Q: The target is a T9SS type A sorting domain-containing protein from Hymenobacter sp.

Target sequence: MNYYRLRLLDLDHTSTYGPVATLAVACGAASAVRLLPNPATSTVQILGLRAGQTLTVYGSDGRLVYAGPATEAAHQLEISGWATGLYLLHIRQADGTLAGTHKLVKQ

Starting binder: SESIEIIFNDDGTVIIRDGKTGKILGRIKAKNEKEFHKAMIKMIMEKGENELIIAFAEVFLQNPDFFFKAFEKGNKKIIFEKLSEEELEKQ

Predicted structure:
């Protein structure tokens, strides 16, 4: 488990100024989640999702193209209408904790 | 150390750079919060090759208001940095 910190500073002051925020992020966790196929053309199966997780997918232009609760056994995405390119797949636990991030290539 | 700096200038431009080397990772010219969010995601997707950038992406997506407030105010710097176990103990 990796931990990260955010700090907020003013540019024009001679001293550090503003609130300091510390965030704990579970990053790089060995995820059992698999995307099949990847690259994909029409459908992608997402295996290894758990109850209570949510799934969001962003395109390379920053648009949200999918959001919804995870389907445990296998979560199928229909992507035939998605533009060719790279997508960022983001998985979140029910308690708000990040569970993982994956790259999806649409052909 | 492993860090990313986000510099919010008074003129509405935003510079994202490697905290150790100063290498520019991206520049954002956005008029509003929506454009800023979109531009940040685009930069992350283009640069998301290493664990630090991926972690930054996750933090940004979880905490957009923290970044939006800095964007609105201008004249701010955000530092995103990985902590060692020793640094965690000192907090």
């Amino acid at each position: 488990m990796n931990y990260y910190r955010l700090r907020l500073l003013d540019l024009d002051h001679t001293s550090t100024y503003g609130p300091v925020a510390t965030l704990a992020v579970a990053c790089g966790a060995a995820s059992a989640v698999r995307l099949l196929p990847n690259p994909a053309t029409s459908t992608v199966q997402i295996l290894g999702l758990r109850a209570g997780q949510t799934l969001t997918v962003y395109g390379s232009d920053g648009r949200l193209v999918y959001a919804g609760p995870a389907t445990e056994a296998a979560h199928q995405l229909e992507i035939s209408g998605w533009a060719t390119g790279l997508y960022l797949l983001h998985i979140r636990q029910a308690d708000g904790t990040l569970a993982g991030t994956h790259k999806l290539v649409k052909q | 150390s492993e860090s990313i700096e986000i510099i919010f200038n008074d003129d509405g431009t935003v510079i994202i750079r490697d905290g150790k080397t100063g290498k520019i990772l991206g520049r954002i010219k956005a008029k509003n919060e929506k454009e800023f969010h979109k531009a940040m995601i685009k930069m992350i997707m283009e640069k998301g090759e290493n664990e630090l950038i991926i972690a930054f992406a996750e933090v940004f997506l979880q905490n957009p208001d923290f970044f939006f407030k800095a964007f609105e105010k201008g004249n701010k710097k955000i530092i995103f940095e990985k902590l060692s176990e020793e640094e965690l103990e000192k907090q």

A: All structures and binding effects here are computed predictions, not measurements.

Q: The first round makes binder replacements M45L, E58A, N75G and K77I. On the target, M45 touches G59, S60 and L86 through L88; E58 touches H90, L98 and T101; N75 hydrogen-bonds to L11 and D12; and K77 meets L9 and L11. Does complementarity improve?

A: Yes, predicted binding improves greatly, and this becomes the working design. L45 trades target G59 for K103, A58 retains only L98, and G75 and I77 keep their backbone bonds. Less polar side chains may suit these leucine-rich patches, though no single replacement can take credit.

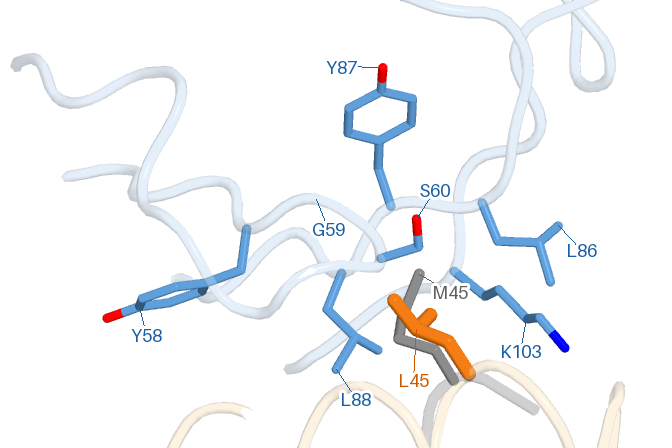
M45L near target S60, L86, Y87, L88 and K103, with the old side chain gray, the new orange and target residues blue. These views use one predicted model apiece and draw its polar contacts as dashes; the text counts only contacts that most of the models share.

Q: Would K42N with K76G make the binder better? K42 grazes target S60, while K76 lies against L8 and forms a salt bridge with D10.

A: Probably not; it looks worse. N42 still grazes S60, but G76 gives up both contacts, a possible cause.

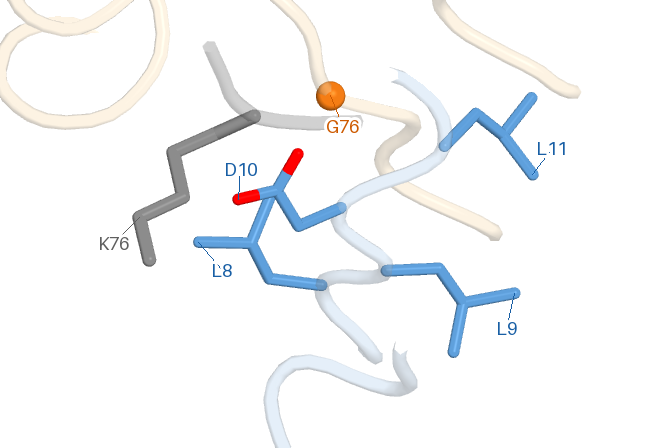
K76G beside target L8 through L11.

Q: A57, in the binder's second helix, touches target L88. Does A57G make the binder less effective?

A: No, it is predicted to be more effective, and joins the working design. G57 only brushes target T101, but binder I54 gains C27 and T101. Removing the methyl may let the helix settle differently.

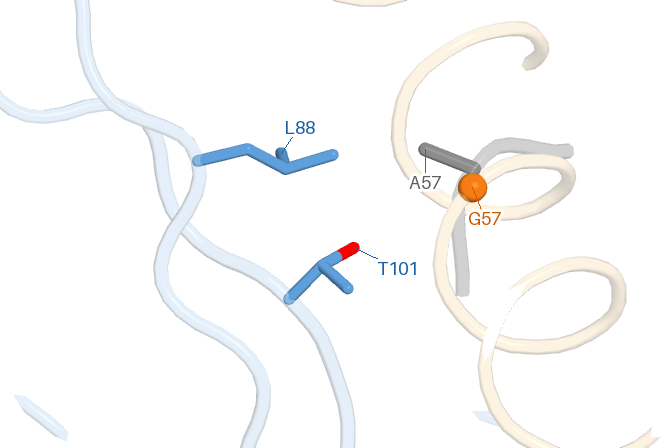
A57G with target L88 and T101.

Q: I7, in the binder's first strand, scarcely reaches target L11. What does I7P do to predicted affinity?

A: It lowers predicted affinity sharply. P7 has no lasting target contact. Proline lacks a backbone NH, so it may disrupt the binder's own sheet.

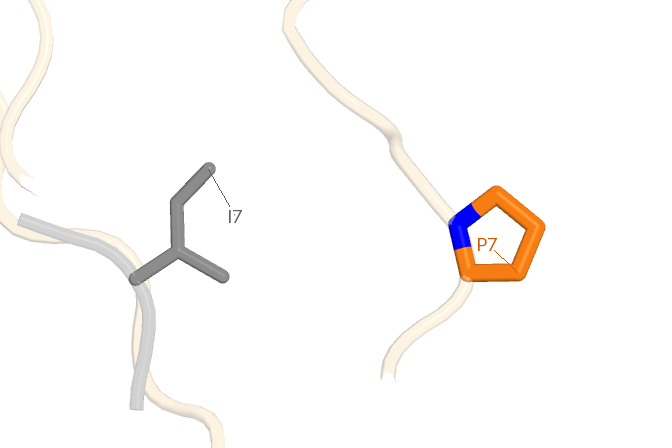
I7P, with the old binder laid onto the new pose.

Q: Next come I44L, K76R, E81M and E87L. I44 touches target L88, K76 touches L8, E81 forms salt bridges with R5 and R7, and E87 with R5. Would these be expected to raise or lower binding?

A: Lower it greatly, the predictions suggest. L44 keeps its contact and R76 bridges to target D10, while M81 retains only its backbone bond and L87 disengages. Removing both acids near the target's arginines may cost something, but the cause isn't isolated.

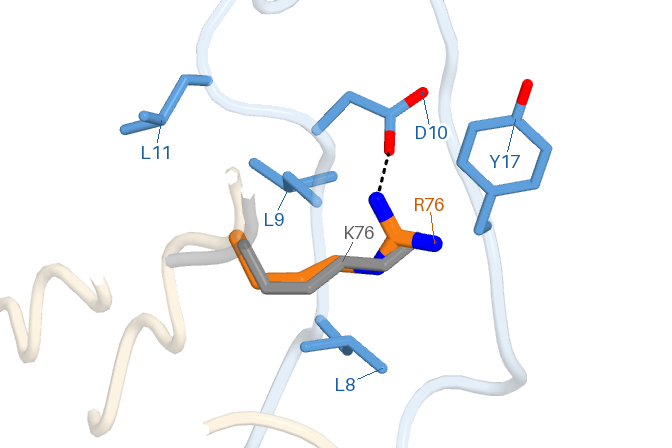
K76R with target L8, D10 and Y17.

Q: Rate F8G, K82Q, L88M and Q91L: helps, hurts or neutral? F8 grazes target L11, K82 touches N2 and Y4, binder L88 touches Y3, and Q91 skims T22.

A: The set is predicted to hurt badly. M88 and L91 rest against target T22, but Q82 loses N2. Stripping the ring from position 8 might also destabilize the binder.

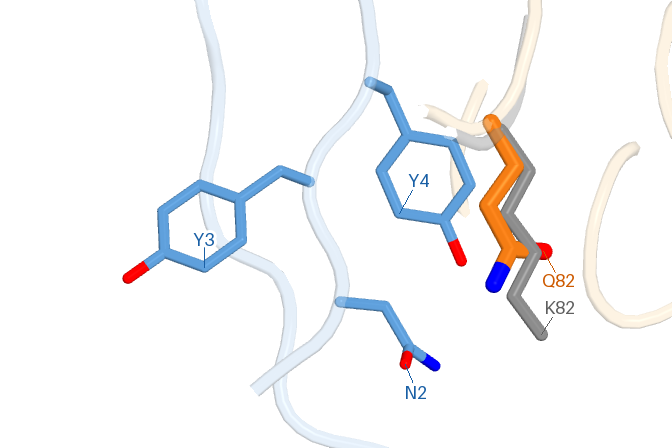
K82Q beside target N2, Y3 and Y4.

Q: Do I44Y, A58T, L61Y and G75V improve the fit? I44 meets target L88; A58 meets G100 and T101; L61 meets Y58, L88 and H90; and G75 bonds to L11's backbone.

A: No, modelled binding worsens greatly. The variant cannot be placed reliably, so its contacts are unknown. Every replacement adds bulk, making crowding plausible.

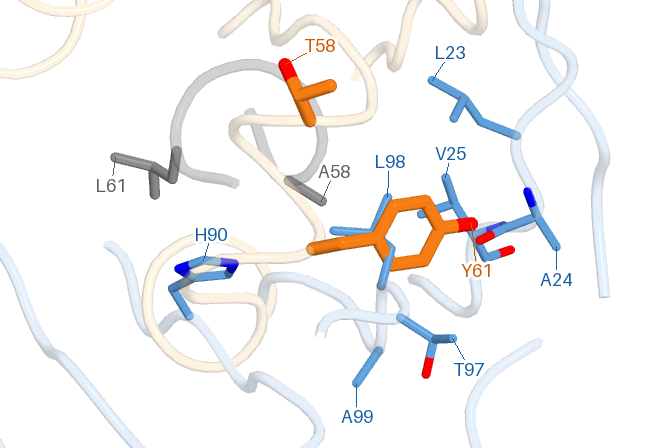
L61Y and A58T laid onto the earlier design's pose, near target L23, V25, H90 and L98.

Q: Would H37M, K38Y, K42M and I79F make a better binder? H37 and K42 graze target Y58 and S60 respectively, K38 touches G62 near positively charged R63, and I79 touches R7 and L9.

A: Probably not; it looks worse. M37 reaches target G62 and Y38 reaches S60, but F79 loses L9 and binder I44 loses target L88. Those losses may outweigh relieving the charge repulsion.

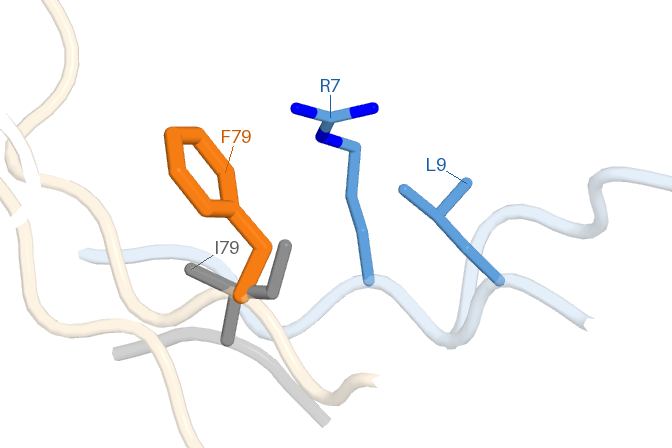
I79F with target R7 and L9.

Q: Do L45P, Q62M, F67R and E81D leave the binder less effective? L45 touches target S60 and L86 through L88; Q62 meets H90, R92 and G96; F67 touches L6; and E81 pairs with R5 and R7.

A: Yes, far less effective in the prediction, with no dependable placement. A proline within a helix and a charge beside target L6 are both suspects.

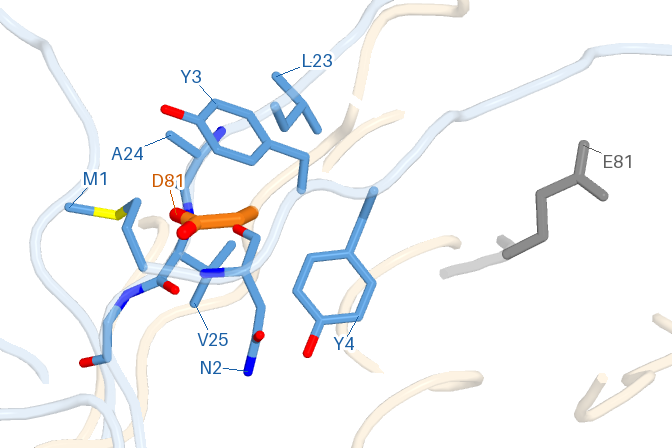
E81D laid onto the earlier design's pose, with target M1 through Y4 and L23 through A26.

Q: What do Q62E and L83H do to computed affinity? Q62 hydrogen-bonds to target H90 and G96 and touches R92; L83 lies against Y3, Y4 and R5.

A: Expected affinity falls steeply. E62 gains a salt bridge with R92 but loses both hydrogen bonds, and H83 loses side-chain contact with both tyrosines. The new charge pair apparently cannot compensate.

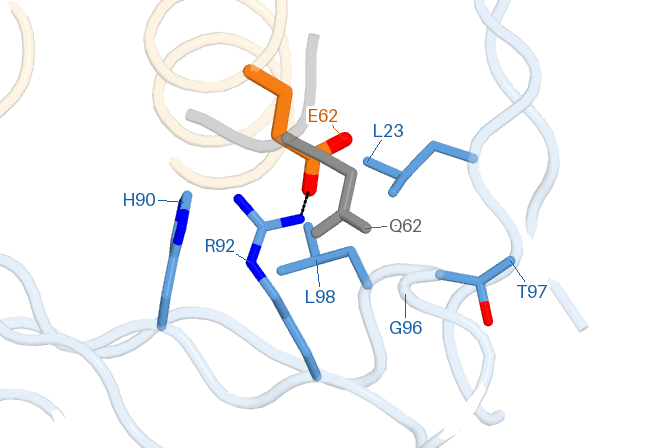
Q62E with target H90, R92 and G96.

Q: K42 grazes target S60, and K76 rests on L8. Would K42I with K76R be predicted to raise or lower binding?

A: They are expected to lower it considerably. I42 still grazes S60, and R76 adds Y17 and a D10 salt bridge. Those contacts don't explain the decline, though the binder's first helix loses contacts with target Y58 and L88.

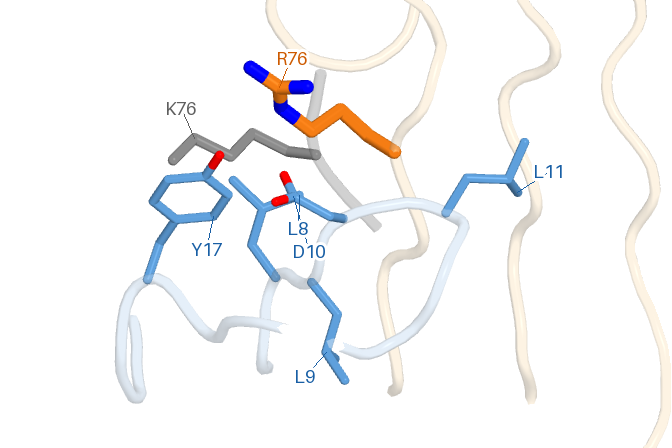
K76R near target L8, D10 and Y17.

Q: How do K76S and I79L rate? K76 touches target L8, and I79 touches R7 and L9.

A: They are predicted to hurt. S76 only brushes L8, and L79 keeps its backbone bond to R7 but loses the side-chain contact. Thinner packing along the target's strand may be responsible.

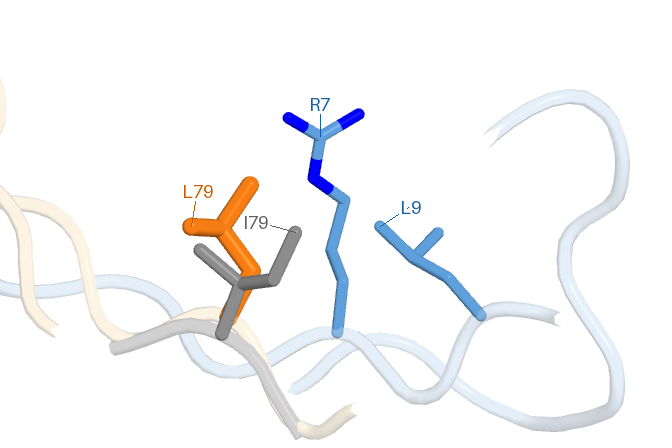
I79L with target R7 and L9.

Q: Do I7H, I77L, I79V and L83F improve complementarity? I7 grazes target L11, I77 touches L11, I79 touches R7 and L9, and L83 covers Y3 through R5.

A: No, computed binding is much worse. L77 picks up target L9 as V79 loses it, and F83 adds T22. These exchanges offer no clear explanation.

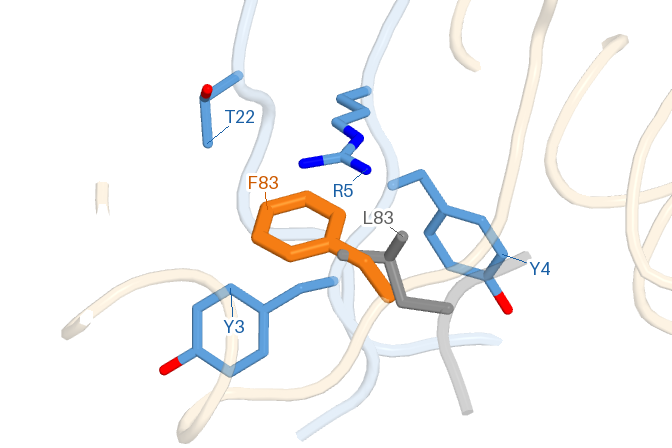
L83F with target Y3, Y4, R5 and T22.

Q: I77 bonds to target L9's backbone and touches L11. Would I77W make the binder better?

A: Probably not; it looks worse. W77 keeps both and adds side-chain contact with L9 and H13. Despite that wider reach, tryptophan may suit this strand less well than a compact, branched residue.

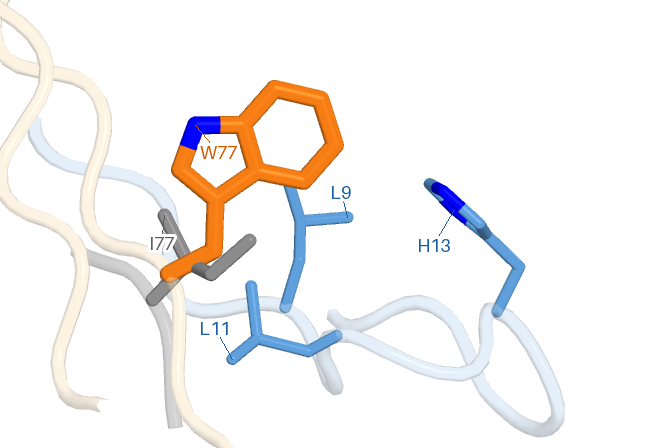
I77W with target L9, L11 and H13.

Q: K82 lies against target N2 and Y4. Does K82M make the binder less effective?

A: Yes, it is predicted to be much less effective. M82 touches the same residues, while binder I54 loses target C27 and its backbone bond to T101. Lysine's charge may matter, but the local contacts don't show how.

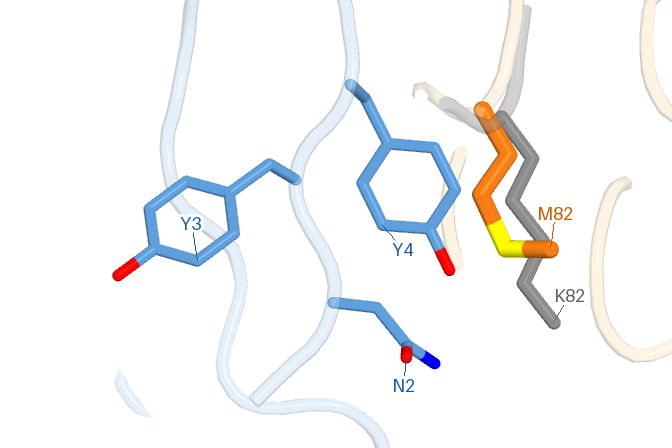
K82M beside target N2, Y3 and Y4.

Q: F80 sits against target Y4 and L6. What does F80Y do to modelled affinity?

A: Predicted affinity drops sharply. Y80 keeps both neighbors, but its hydroxyl finds no target hydrogen bond and may be costly in this largely nonpolar spot.

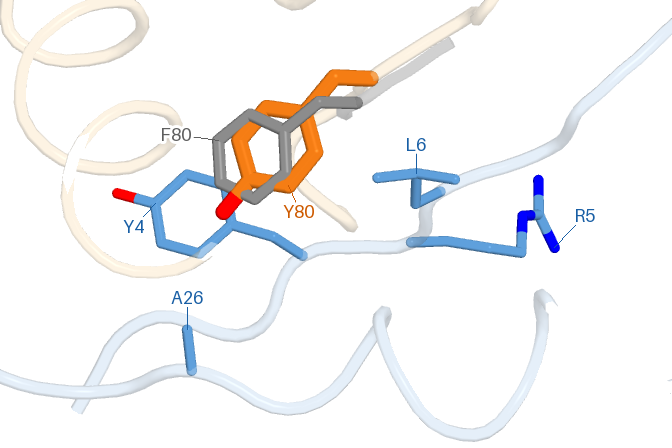
F80Y with target Y4, R5, L6 and A26.

Q: Would L45P alone be expected to raise or lower binding? L45 nestles against target S60, L86, Y87 and L88.

A: Lower it greatly, according to the prediction. The binder shifts, and P45 leaves that patch, merely skimming target T101. Proline probably distorts the helix while removing an anchor.

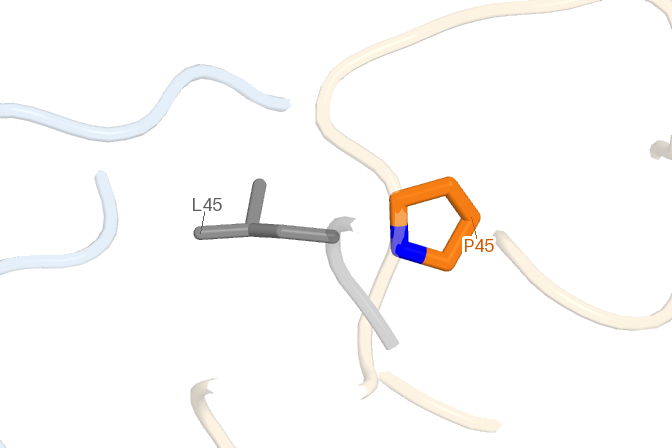
L45P, with the old binder laid onto the new pose.

Q: Rate I54M with E81Q. I54 touches target C27 and T101, while E81 forms salt bridges with R5 and R7.

A: The pair is predicted to help and enters the working design. M54 leaves C27, keeps T101 and reaches target L88, H102 and K103. Q81 retains only its backbone bond to R5, so those salt bridges appear dispensable here. Methionine's flexible reach may drive the gain, though it isn't tested alone.

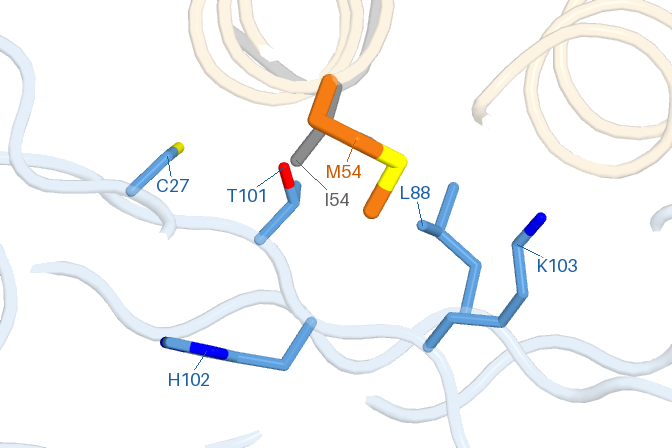
I54M with target C27, L88, T101, H102 and K103.

Q: G48, in a binder loop, hydrogen-bonds through its backbone to target K103. Does G48A improve the fit?

A: No, predicted binding worsens. A48 touches K103, but the backbone bonds from binder positions 45 and 48 to it disappear. The loop may need a conformation that glycine adopts more easily.

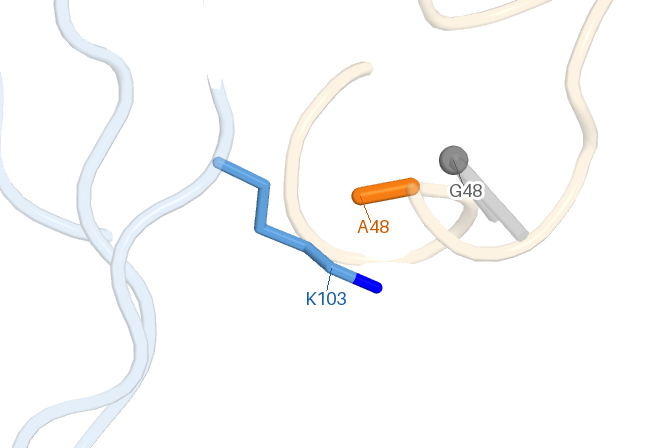
G48A with target K103.

Q: Which design is best overall?

A: The one carrying M45L, I54M, A57G, E58A, N75G, K77I and E81Q. It is predicted to bind far better than the start, with a confidently modelled interface.

Final binder: SESIEIIFNDDGTVIIRDGKTGKILGRIKAKNEKEFHKAMIKMILEKGENELIMAFGAVFLQNPDFFFKAFEKGGKIIIFQKLSEEELEKQ

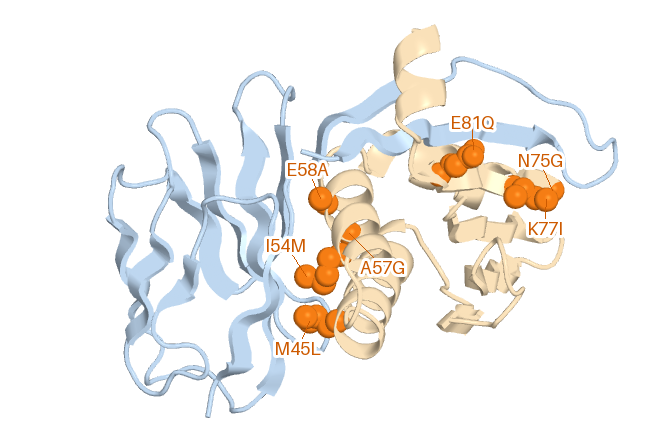
The final complex, with the target pale blue, the binder pale orange and side chains that differ from the start as orange spheres.

Q: What does this target want from a binder?

A: The predictions favor a strand whose backbone, from binder positions 75 to 83, pairs with the target's Y3 to L11 stretch. They favor isoleucines at 77 and 79 beside target L11 and L9, phenylalanine at 80 against Y4 and L6, leucine at 83 by Y3, and lysines at 76 and 82.

In and between the helices, they favor leucine at 45 and methionine at 54 around target L88 and K103, glycine at 48, small residues at 57 and 58, and glutamine at 62 near H90.

They disfavor proline at 7 or 45, extra bulk at 48 or 77, a hydroxyl at 80 and methionine at 82. Added salt bridges or contacts alone do not ensure better predicted binding, and preferences drawn from combined replacements remain tentative.